Biochemist: How does a minibinder grip a surface that mixes acidic side chains, exposed aromatic rings and loop backbone, when every polar group it buries must give up water? Our target is an SMI1/KNR4 family protein from Burkholderiaceae.

Target sequence: MEYEQLRNELQTILTDHPDEGRSYGGRSERAIKAVETLLGLTLPSSYRKFVADFGAVDFYGFEVYGIPSEDPAQETSVPSCAWLTRSEREHGLPSGFLVIGSSGDGLTYVLSAIEPNAMYAYGGYEFEANPPKEIAGGFNDFLRSYIEQAKRFIDEDSM

Starting binder: MKKYKLIYDKKKGRIYYSGEHLRPVRKFIADVRYELKDYSDLTYKEADEEIFDRLLEFLEELE

Here is the predicted structure of the unmutated complex.
């Protein structure tokens, strides 16, 4: 229920403001399972629904990483949660975390695949040296925050 | 003196920006990244390097 409201609000933003963002397109269950196998974890429920519906998105400068194509074995710098998670694991990110965003100014946003699936931010290049701080209780709260910020930008742009 | 800090981390292939133009910078990065998704002969590092080079030019136009 909560995710489905956010899905509808995000779709409205993307439909109404195509110059400010896009979806990479929803992903099949096969592509999702391939990423789960590659990363050795299960996507949290609401994030899995997001990837199924949108793949990955950007809107008003906010990026939500995901699965940007049906071939997740092709690693690219396009907003791939699989590629970015593996890259961060080379720098100390523990198994059981997914990289799904960044602040753009030095913070990495991760989603725990272990219930209650909280989200965290950490700075710098080494996870251990920069311990993470919880920023949201789950993906829905994280996505809601981005949507609310985008709505403020929409209002500002209309003035 | 520049009013922003821009770093390209070659080890991670990541661009970091801190400054007053964060929203347009993030949008620029996302737009170029979406454009480059169709270039099958680019590695992830080559794509991020291209984004970084274009971002330097974009920021000069904003200043």
């Amino acid at each position: 229920m909560e995710y489905e409201q956010l899905r509808n609000e995000l779709q409205t933003i993307l439909t109404d403001h195509p110059d400010e963002g896009r979806s990479y397109g929803g992903r099949s269950e096969r592509a999702i399972k391939a990423v789960e196998t590659l990363l050795g974890l299960t996507l949290p429920s609401s994030y899995r629904k997001f990837v199924a519906d949108f793949g990955a998105v950007d809107f008003y400068g906010f990026e939500v990483y995901g699965i940007p194509s049906e071939d997740p074995a092709q690693e690219t710098s396009v907003p791939s949660c699989a590629w970015l998670t593996r890259s961060e694991r080379e720098h100390g990110l523990p198994s059981g975390f997914l990289v799904i965003g960044s602040s753009g100014d030095g913070l990495t946003y991760v989603l725990s695949a272990i219930e209650p699936n909280a989200m965290y931010a950490y700075g710098g290049y080494e996870f251990e040296a920069n311990p993470p701080k919880e920023i949201a209780g789950g993906f829905n709260d994280f996505l809601r925050s981005y949507i609310e910020q985008a709505k403020r930008f929409i209002d500002e742009d209309s003035m | 003196m520049k009013k922003y800090k821009l770093i390209y981390d070659k080890k991670k292939g990541r661009i970091y920006y801190s400054g007053e133009h964060l929203r347009p910078v993030r949008k620029f990065i996302a737009d170029v990244r979406y454009e480059l998704k169709d270039y099958s002969d680019l590695t992830y590092k080559e794509a991020d390097e291209e984004i970084f080079d274009r971002l330097l030019e974009f920021l000069e136009e904003l200043e």

Structural biologist: Every structure and outcome here is computed, and no affinity is measured. Each variant is compared with the parent, the best design so far. Changes are always in the binder, and the partners they touch are the target's.

Biochemist: Loop residue K12 touches H91 and Y125 and forms a salt bridge with E88. What does K12Q do?

Structural biologist: It outperforms in silico and becomes the parent. Glutamine keeps only Y125, while the binder's R33 and K37 gain hydrogen bonds to S77 and its D48 loses one. The local contacts don't explain the gain.

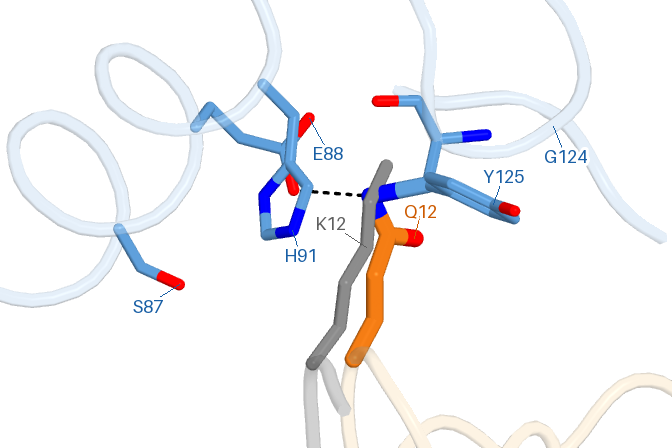
K12Q near E88, H91 and Y125, with the old side chain gray, the new one orange and target residues blue. In every panel, a dashed line is a polar contact in that particular model; some don't hold up in repeat predictions, and the text doesn't count them.

Biochemist: Consider K11M, R23L, A30L and L36V. K11 rests on Y125. In the first helix, R23 meets F153 and pairs with D157, A30 touches D58 and E63, and L36 grazes S77.

Structural biologist: Predicted affinity decreases sharply. M11 has no steady partner, and L23 reaches G61 and F62 but loses D157. Extra grease may compensate poorly for that charge pair, though no change is isolated.

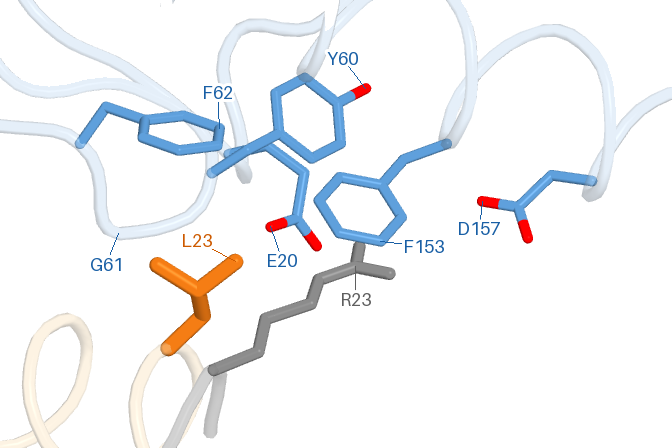
R23L near E20, F62, F153 and D157.

Biochemist: And K11M with R33S, L36N and Y44F? R33 pairs with E63 and bonds to S77; Y44, in the second helix, lies against P79, W83 and L84.

Structural biologist: This variant is predicted to bind far more weakly. S33 loses both polar links, M11 and N36 lack steady partners, and F44 touches S77 and W83. The losses may add up.

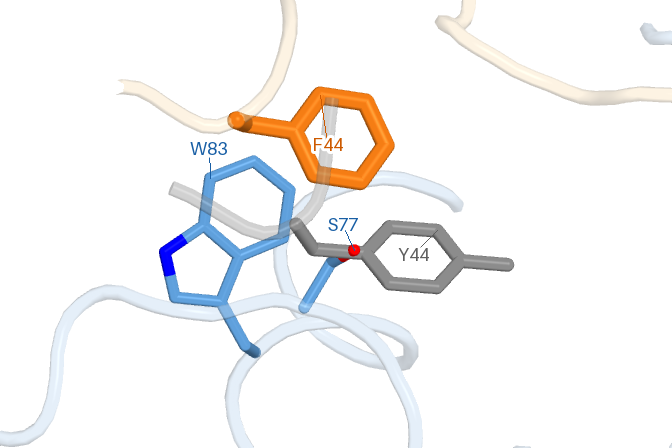
Y44F near S77 and W83, with the old binder laid onto the new pose.

Biochemist: What about R26K, K27N, Y34E and K45N? R26 bonds to the backbone of G61, S102 and S103, and K27 to that of D19. Y34 lies on R22 and Y24, and K45 brushes S87.

Structural biologist: Together they are predicted to be very harmful. No reliable bound arrangement emerges, so any cause is a guess, but lysine offers fewer hydrogen-bond donors than arginine.

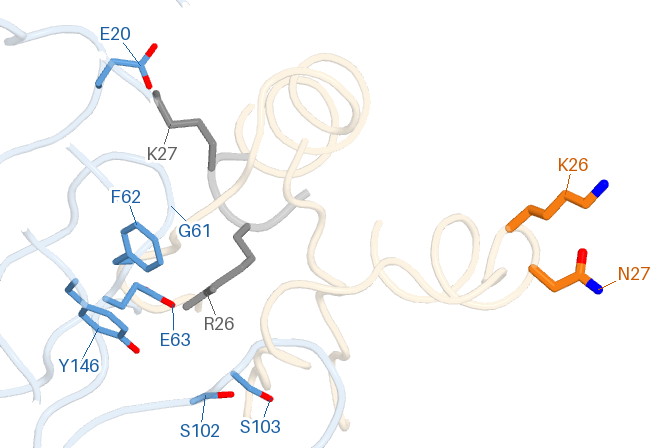
R26K and K27N laid onto the parent's pose, near E20, G61, S102 and S103.

Biochemist: Next come D9N, Q12K, S40N and A47K. D9 grazes Y125, Q12 rests on it, S40 has no steady partner, and A47 touches S77.

Structural biologist: Predicted affinity increases, and all four carry forward. K12 regains E88 and H91 and bonds to Y125's backbone, while the binder's R26 gains a salt bridge with E63. N9 grazes Y125, N40 grazes Q74, and K47 makes no steady contact. Lysine cannot simply take the credit, since removing it helped earlier; its value may depend on context.

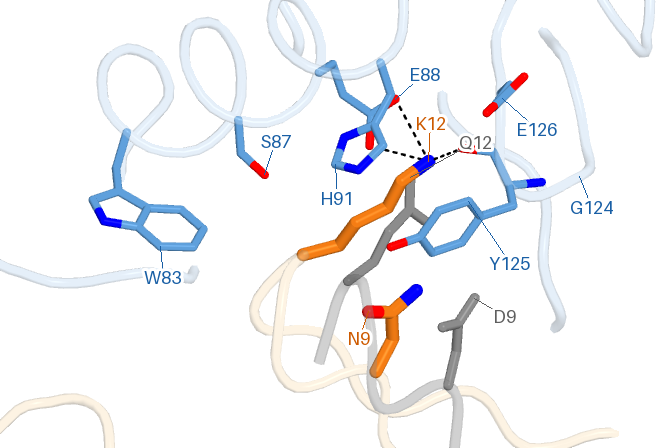
Q12K and D9N near E88, H91 and Y125.

Biochemist: D31, in the first helix, pairs with the target's R22 and sits near the like-charged D58. How does D31E fare?

Structural biologist: It underperforms in silico. Glutamate keeps the salt bridge, and the binder's K27 gains one with E20, so the contacts offer no clear cause. The longer side chain may cost more to immobilize.

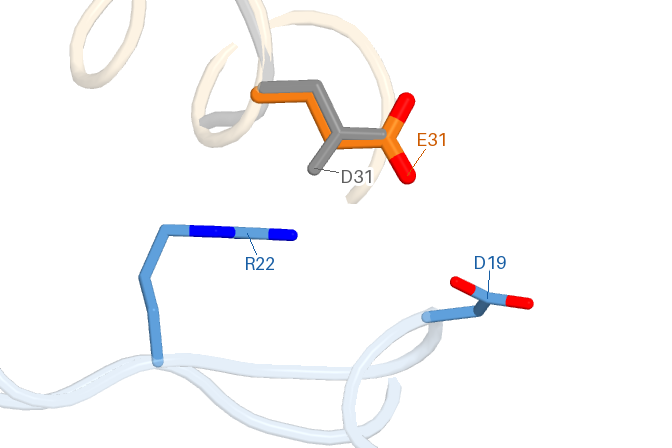
D31E near the target's D19 and R22.

Biochemist: Further along that helix, K37 lies against Y24. What follows from K37Y?

Structural biologist: It is predicted to diminish binding. Tyrosine keeps Y24 and adds P68 and T76, but the binder's L22 leaves G104 and its R26 loses E63. The ring may shift the helix.

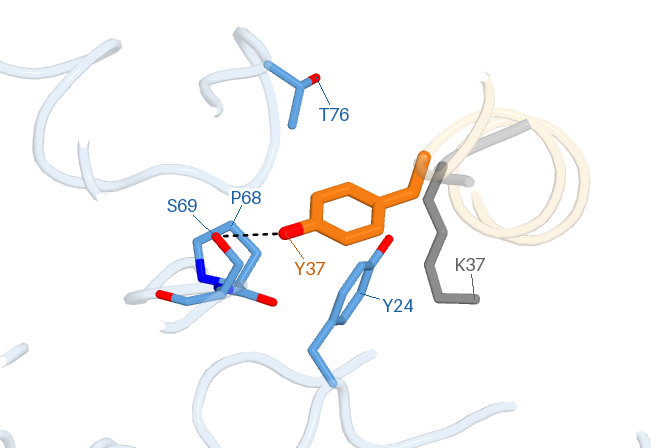
K37Y near Y24, P68 and T76.

Biochemist: Take L22H, K27N, R33Q and Y34V. The old residues touch G104, D19 and E20, V78, and R22 and Y24, respectively.

Structural biologist: The variant badly underperforms in silico, without a dependable docking. Disturbing so much of one helix face probably removes several supports at once.

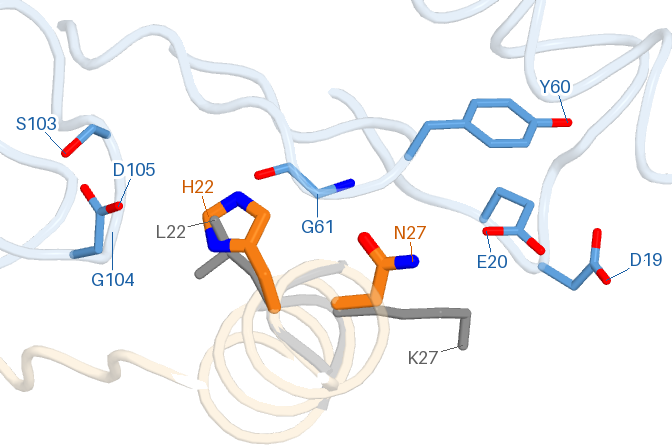
L22H and K27N laid onto the parent's pose, near D19, E20 and G104.

Biochemist: K27 bonds to D19's backbone and rests against E20. What about K27R alone?

Structural biologist: Predicted affinity decreases steeply. Arginine forms a salt bridge with E20 but loses the backbone bond, and the binder's L22 leaves G104. Lysine's reach and compact tip seem to matter beyond its charge.

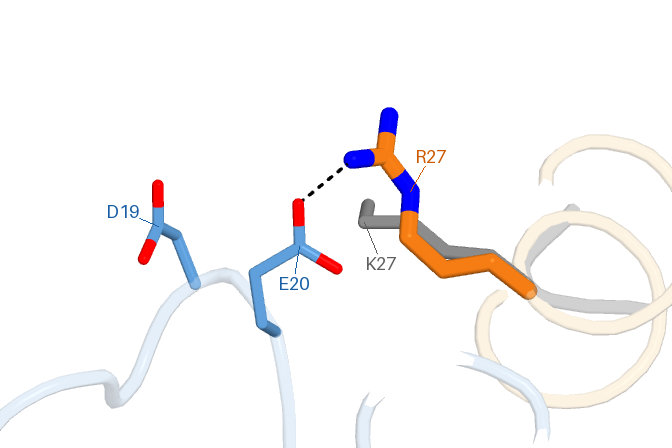
K27R near D19 and E20.

Biochemist: On the second strand, R14 touches L84, pairs with E88 and bonds to T108. What does R14Y do?

Structural biologist: It is predicted to bind much more weakly. Tyrosine gives up those partners and bonds to the backbone of G124 and Y125. A neutral ring presumably cannot replace a cation beside E88.

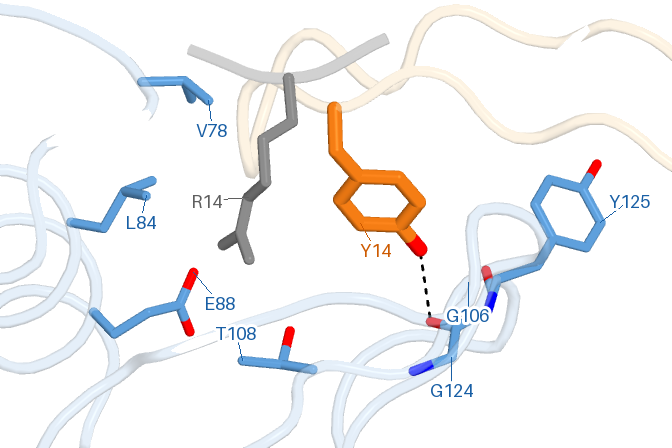
R14Y near L84, E88, T108, G124 and Y125.

Biochemist: Suppose we combine R14F, L22F, Y34F and K37F. R14 holds E88 and T108, L22 touches G104, and Y34 and K37 flank Y24.

Structural biologist: That is predicted to diminish binding greatly, and the binder's placement becomes uncertain. Losing R14 could suffice, but the other changes aren't separated from it.

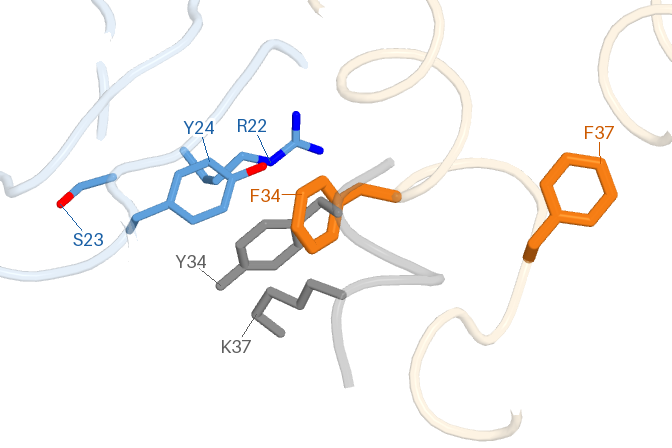
Y34F and K37F laid onto the parent's pose, near the target's R22, S23 and Y24.

Biochemist: Y44 now spreads across E75, T76, S77 and W83. And Y44S?

Structural biologist: The change is predicted to be harmful. Serine retains only T76, likely because it is too small to cover this patch.

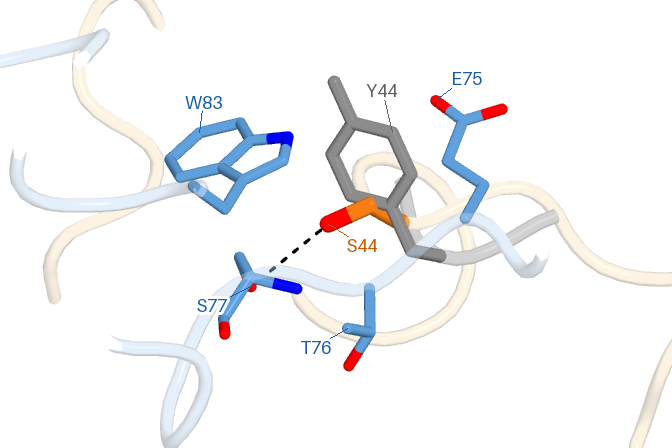
Y44S near E75, T76, S77 and W83.

Biochemist: How about Y16L, R23H, Y34W and D48E? Y16 covers G106, R23 pairs with E20 and D157, Y34 lies on R22 and Y24, and D48 bonds to S77.

Structural biologist: Predicted affinity decreases markedly. H23 sits against Y60 and F153 without either salt bridge, L16 only skims G104 and G106, and E48 loses S77. W34 adds S23, apparently too little to offset the combined losses.

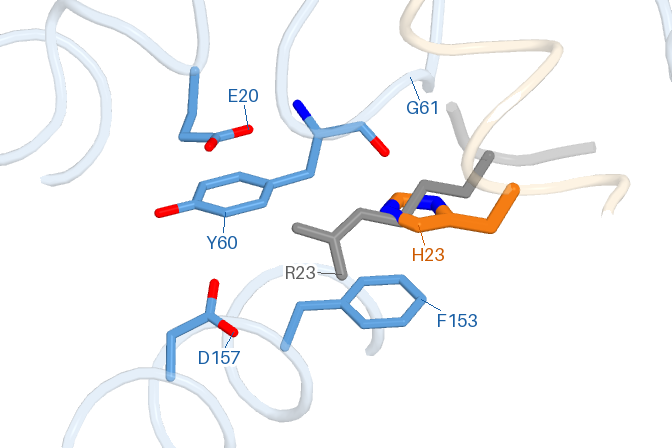
R23H near E20, Y60, F153 and D157.

Biochemist: Back to R14, with its partners L84, E88 and T108. What happens with R14M?

Structural biologist: It underperforms by a wide margin in silico. Methionine keeps L84 but loses both polar links. Together with the tyrosine result, that suggests the site needs arginine's charged, hydrogen-bonding head.

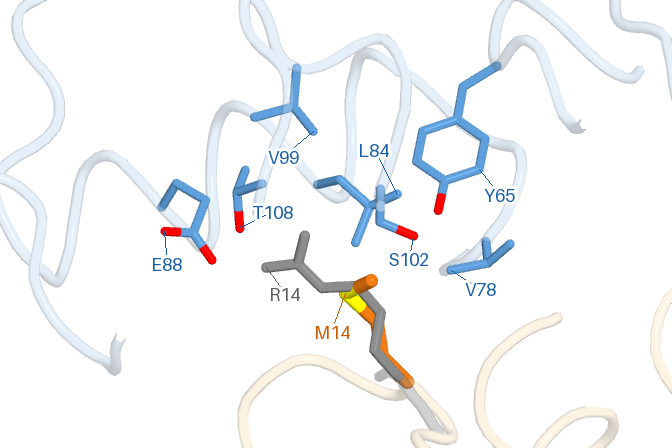
R14M near L84, E88 and T108.

Biochemist: Now K12E, Y16H, Y17L and R23L. K12 pairs with E88, Y16 covers G106, Y17 bonds backbone to backbone with G104, and R23 holds E20 and D157.

Structural biologist: The set is predicted to be severely harmful, leaving no trustworthy complex. Placing an acid near E88 while removing a cation from E20 and D157 is one plausible cause.

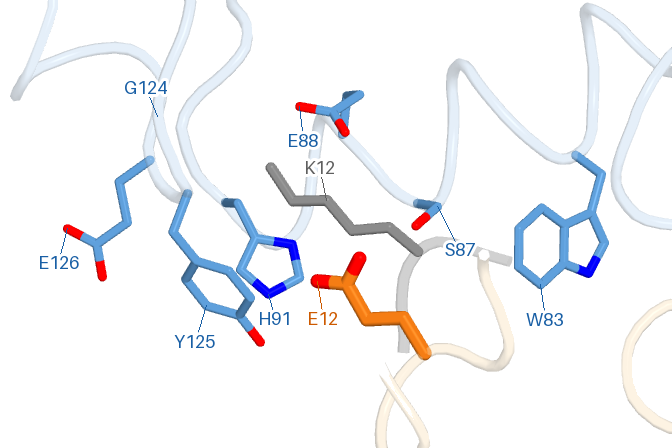
K12E laid onto the parent's pose, near E88, H91 and Y125.

Biochemist: What of K11R, R26Y, R33L and Y44T? K11 brushes W83 and S87, R26 holds E63 and nearby backbone, R33 touches V78, and Y44 spans E75 to S77 and W83.

Structural biologist: This variant is predicted to bind far more weakly, with no convincing fit. Tyrosine is unlikely to reproduce R26's polar network, though the blame cannot be apportioned.

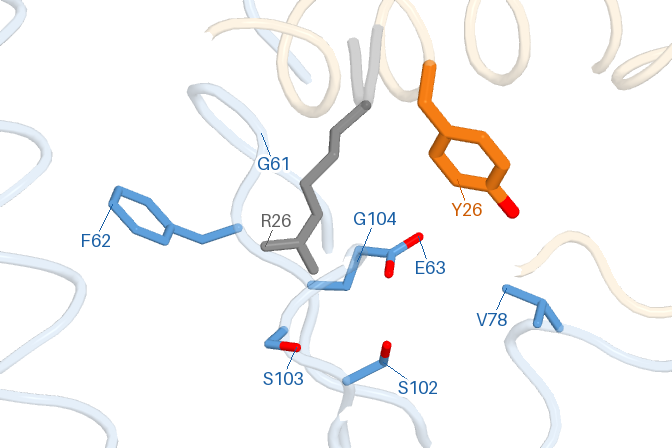
R26Y laid onto the parent's pose, near G61, E63, S102 and S103.

Biochemist: K27 sits within a helix, touching D19 and E20. What does K27P do?

Structural biologist: Predicted affinity decreases drastically, and the docking is unresolved. Proline cannot donate the bond to D19 that arginine also lost, and it may distort the helix.

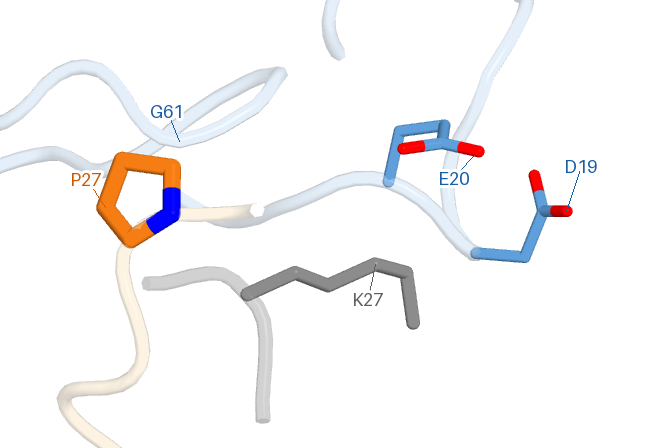
K27P laid onto the parent's pose, near D19 and E20.

Biochemist: D48, in the second helix, bonds to S77. How does D48E do by itself?

Structural biologist: It is predicted to bind more weakly. Glutamate finds no steady partner, and the binder's R14 and R26 lose T108 and E63, respectively. Aspartate's shorter reach seems to suit this spot.

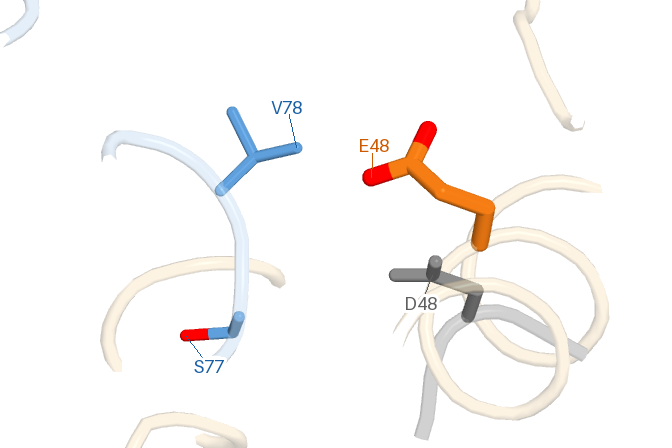
D48E near S77 and V78.

Biochemist: And R14K, Y17W, R26S and A30E? R14 holds E88 and T108, Y17 bonds to G104, R26 holds E63 and nearby backbone, and A30 nestles by R22 and D58.

Structural biologist: They are predicted to diminish binding heavily, and no credible complex results. Both arginines go while an acid arrives near D58; any of these might contribute.

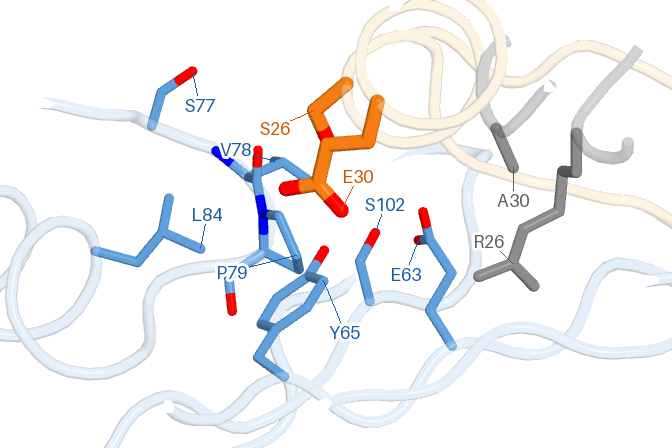
R26S and A30E laid onto the parent's pose, near E63, V78 and S102.

Biochemist: Which design comes out best overall?

Structural biologist: The one carrying D9N, S40N and A47K, with K12 restored. It is predicted to bind far more tightly than the start, with a confidently modelled interface.

Final binder: MKKYKLIYNKKKGRIYYSGEHLRPVRKFIADVRYELKDYNDLTYKEKDEEIFDRLLEFLEELE

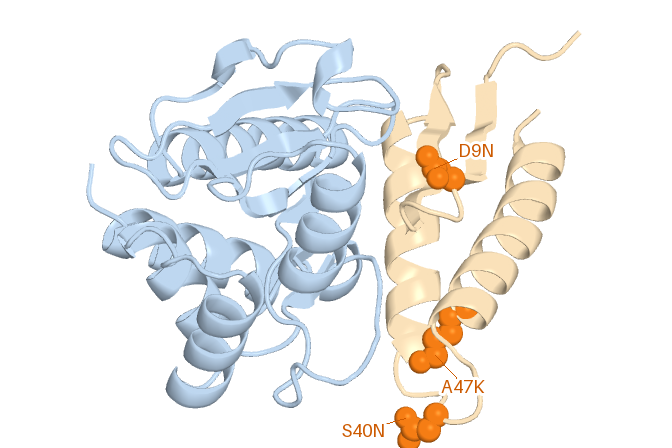
The final complex, with the target pale blue, the binder pale orange and side chains differing from the start as orange spheres.

Biochemist: So what does this target want from a binder?

Structural biologist: The predictions favor precisely placed cations. Single changes support arginine at binder position 14, facing E88 and T108, and lysine at 27, reaching D19's backbone. They also favor short acids at 31 and 48, facing R22 and S77, a broad side chain such as tyrosine at 44, and lysine over tyrosine at 37.

R23 beside E20 and D157, R26 among E63 and loop backbone, and Y34 against R22 and Y24 also appear to carry the interface, though they change only in combinations. Position 12 accommodates lysine or glutamine, depending on context.

The predictions argue against trading the anchoring cations for hydrophobic side chains, putting proline in the contact helix, or assuming that a swap is harmless because it keeps the charge.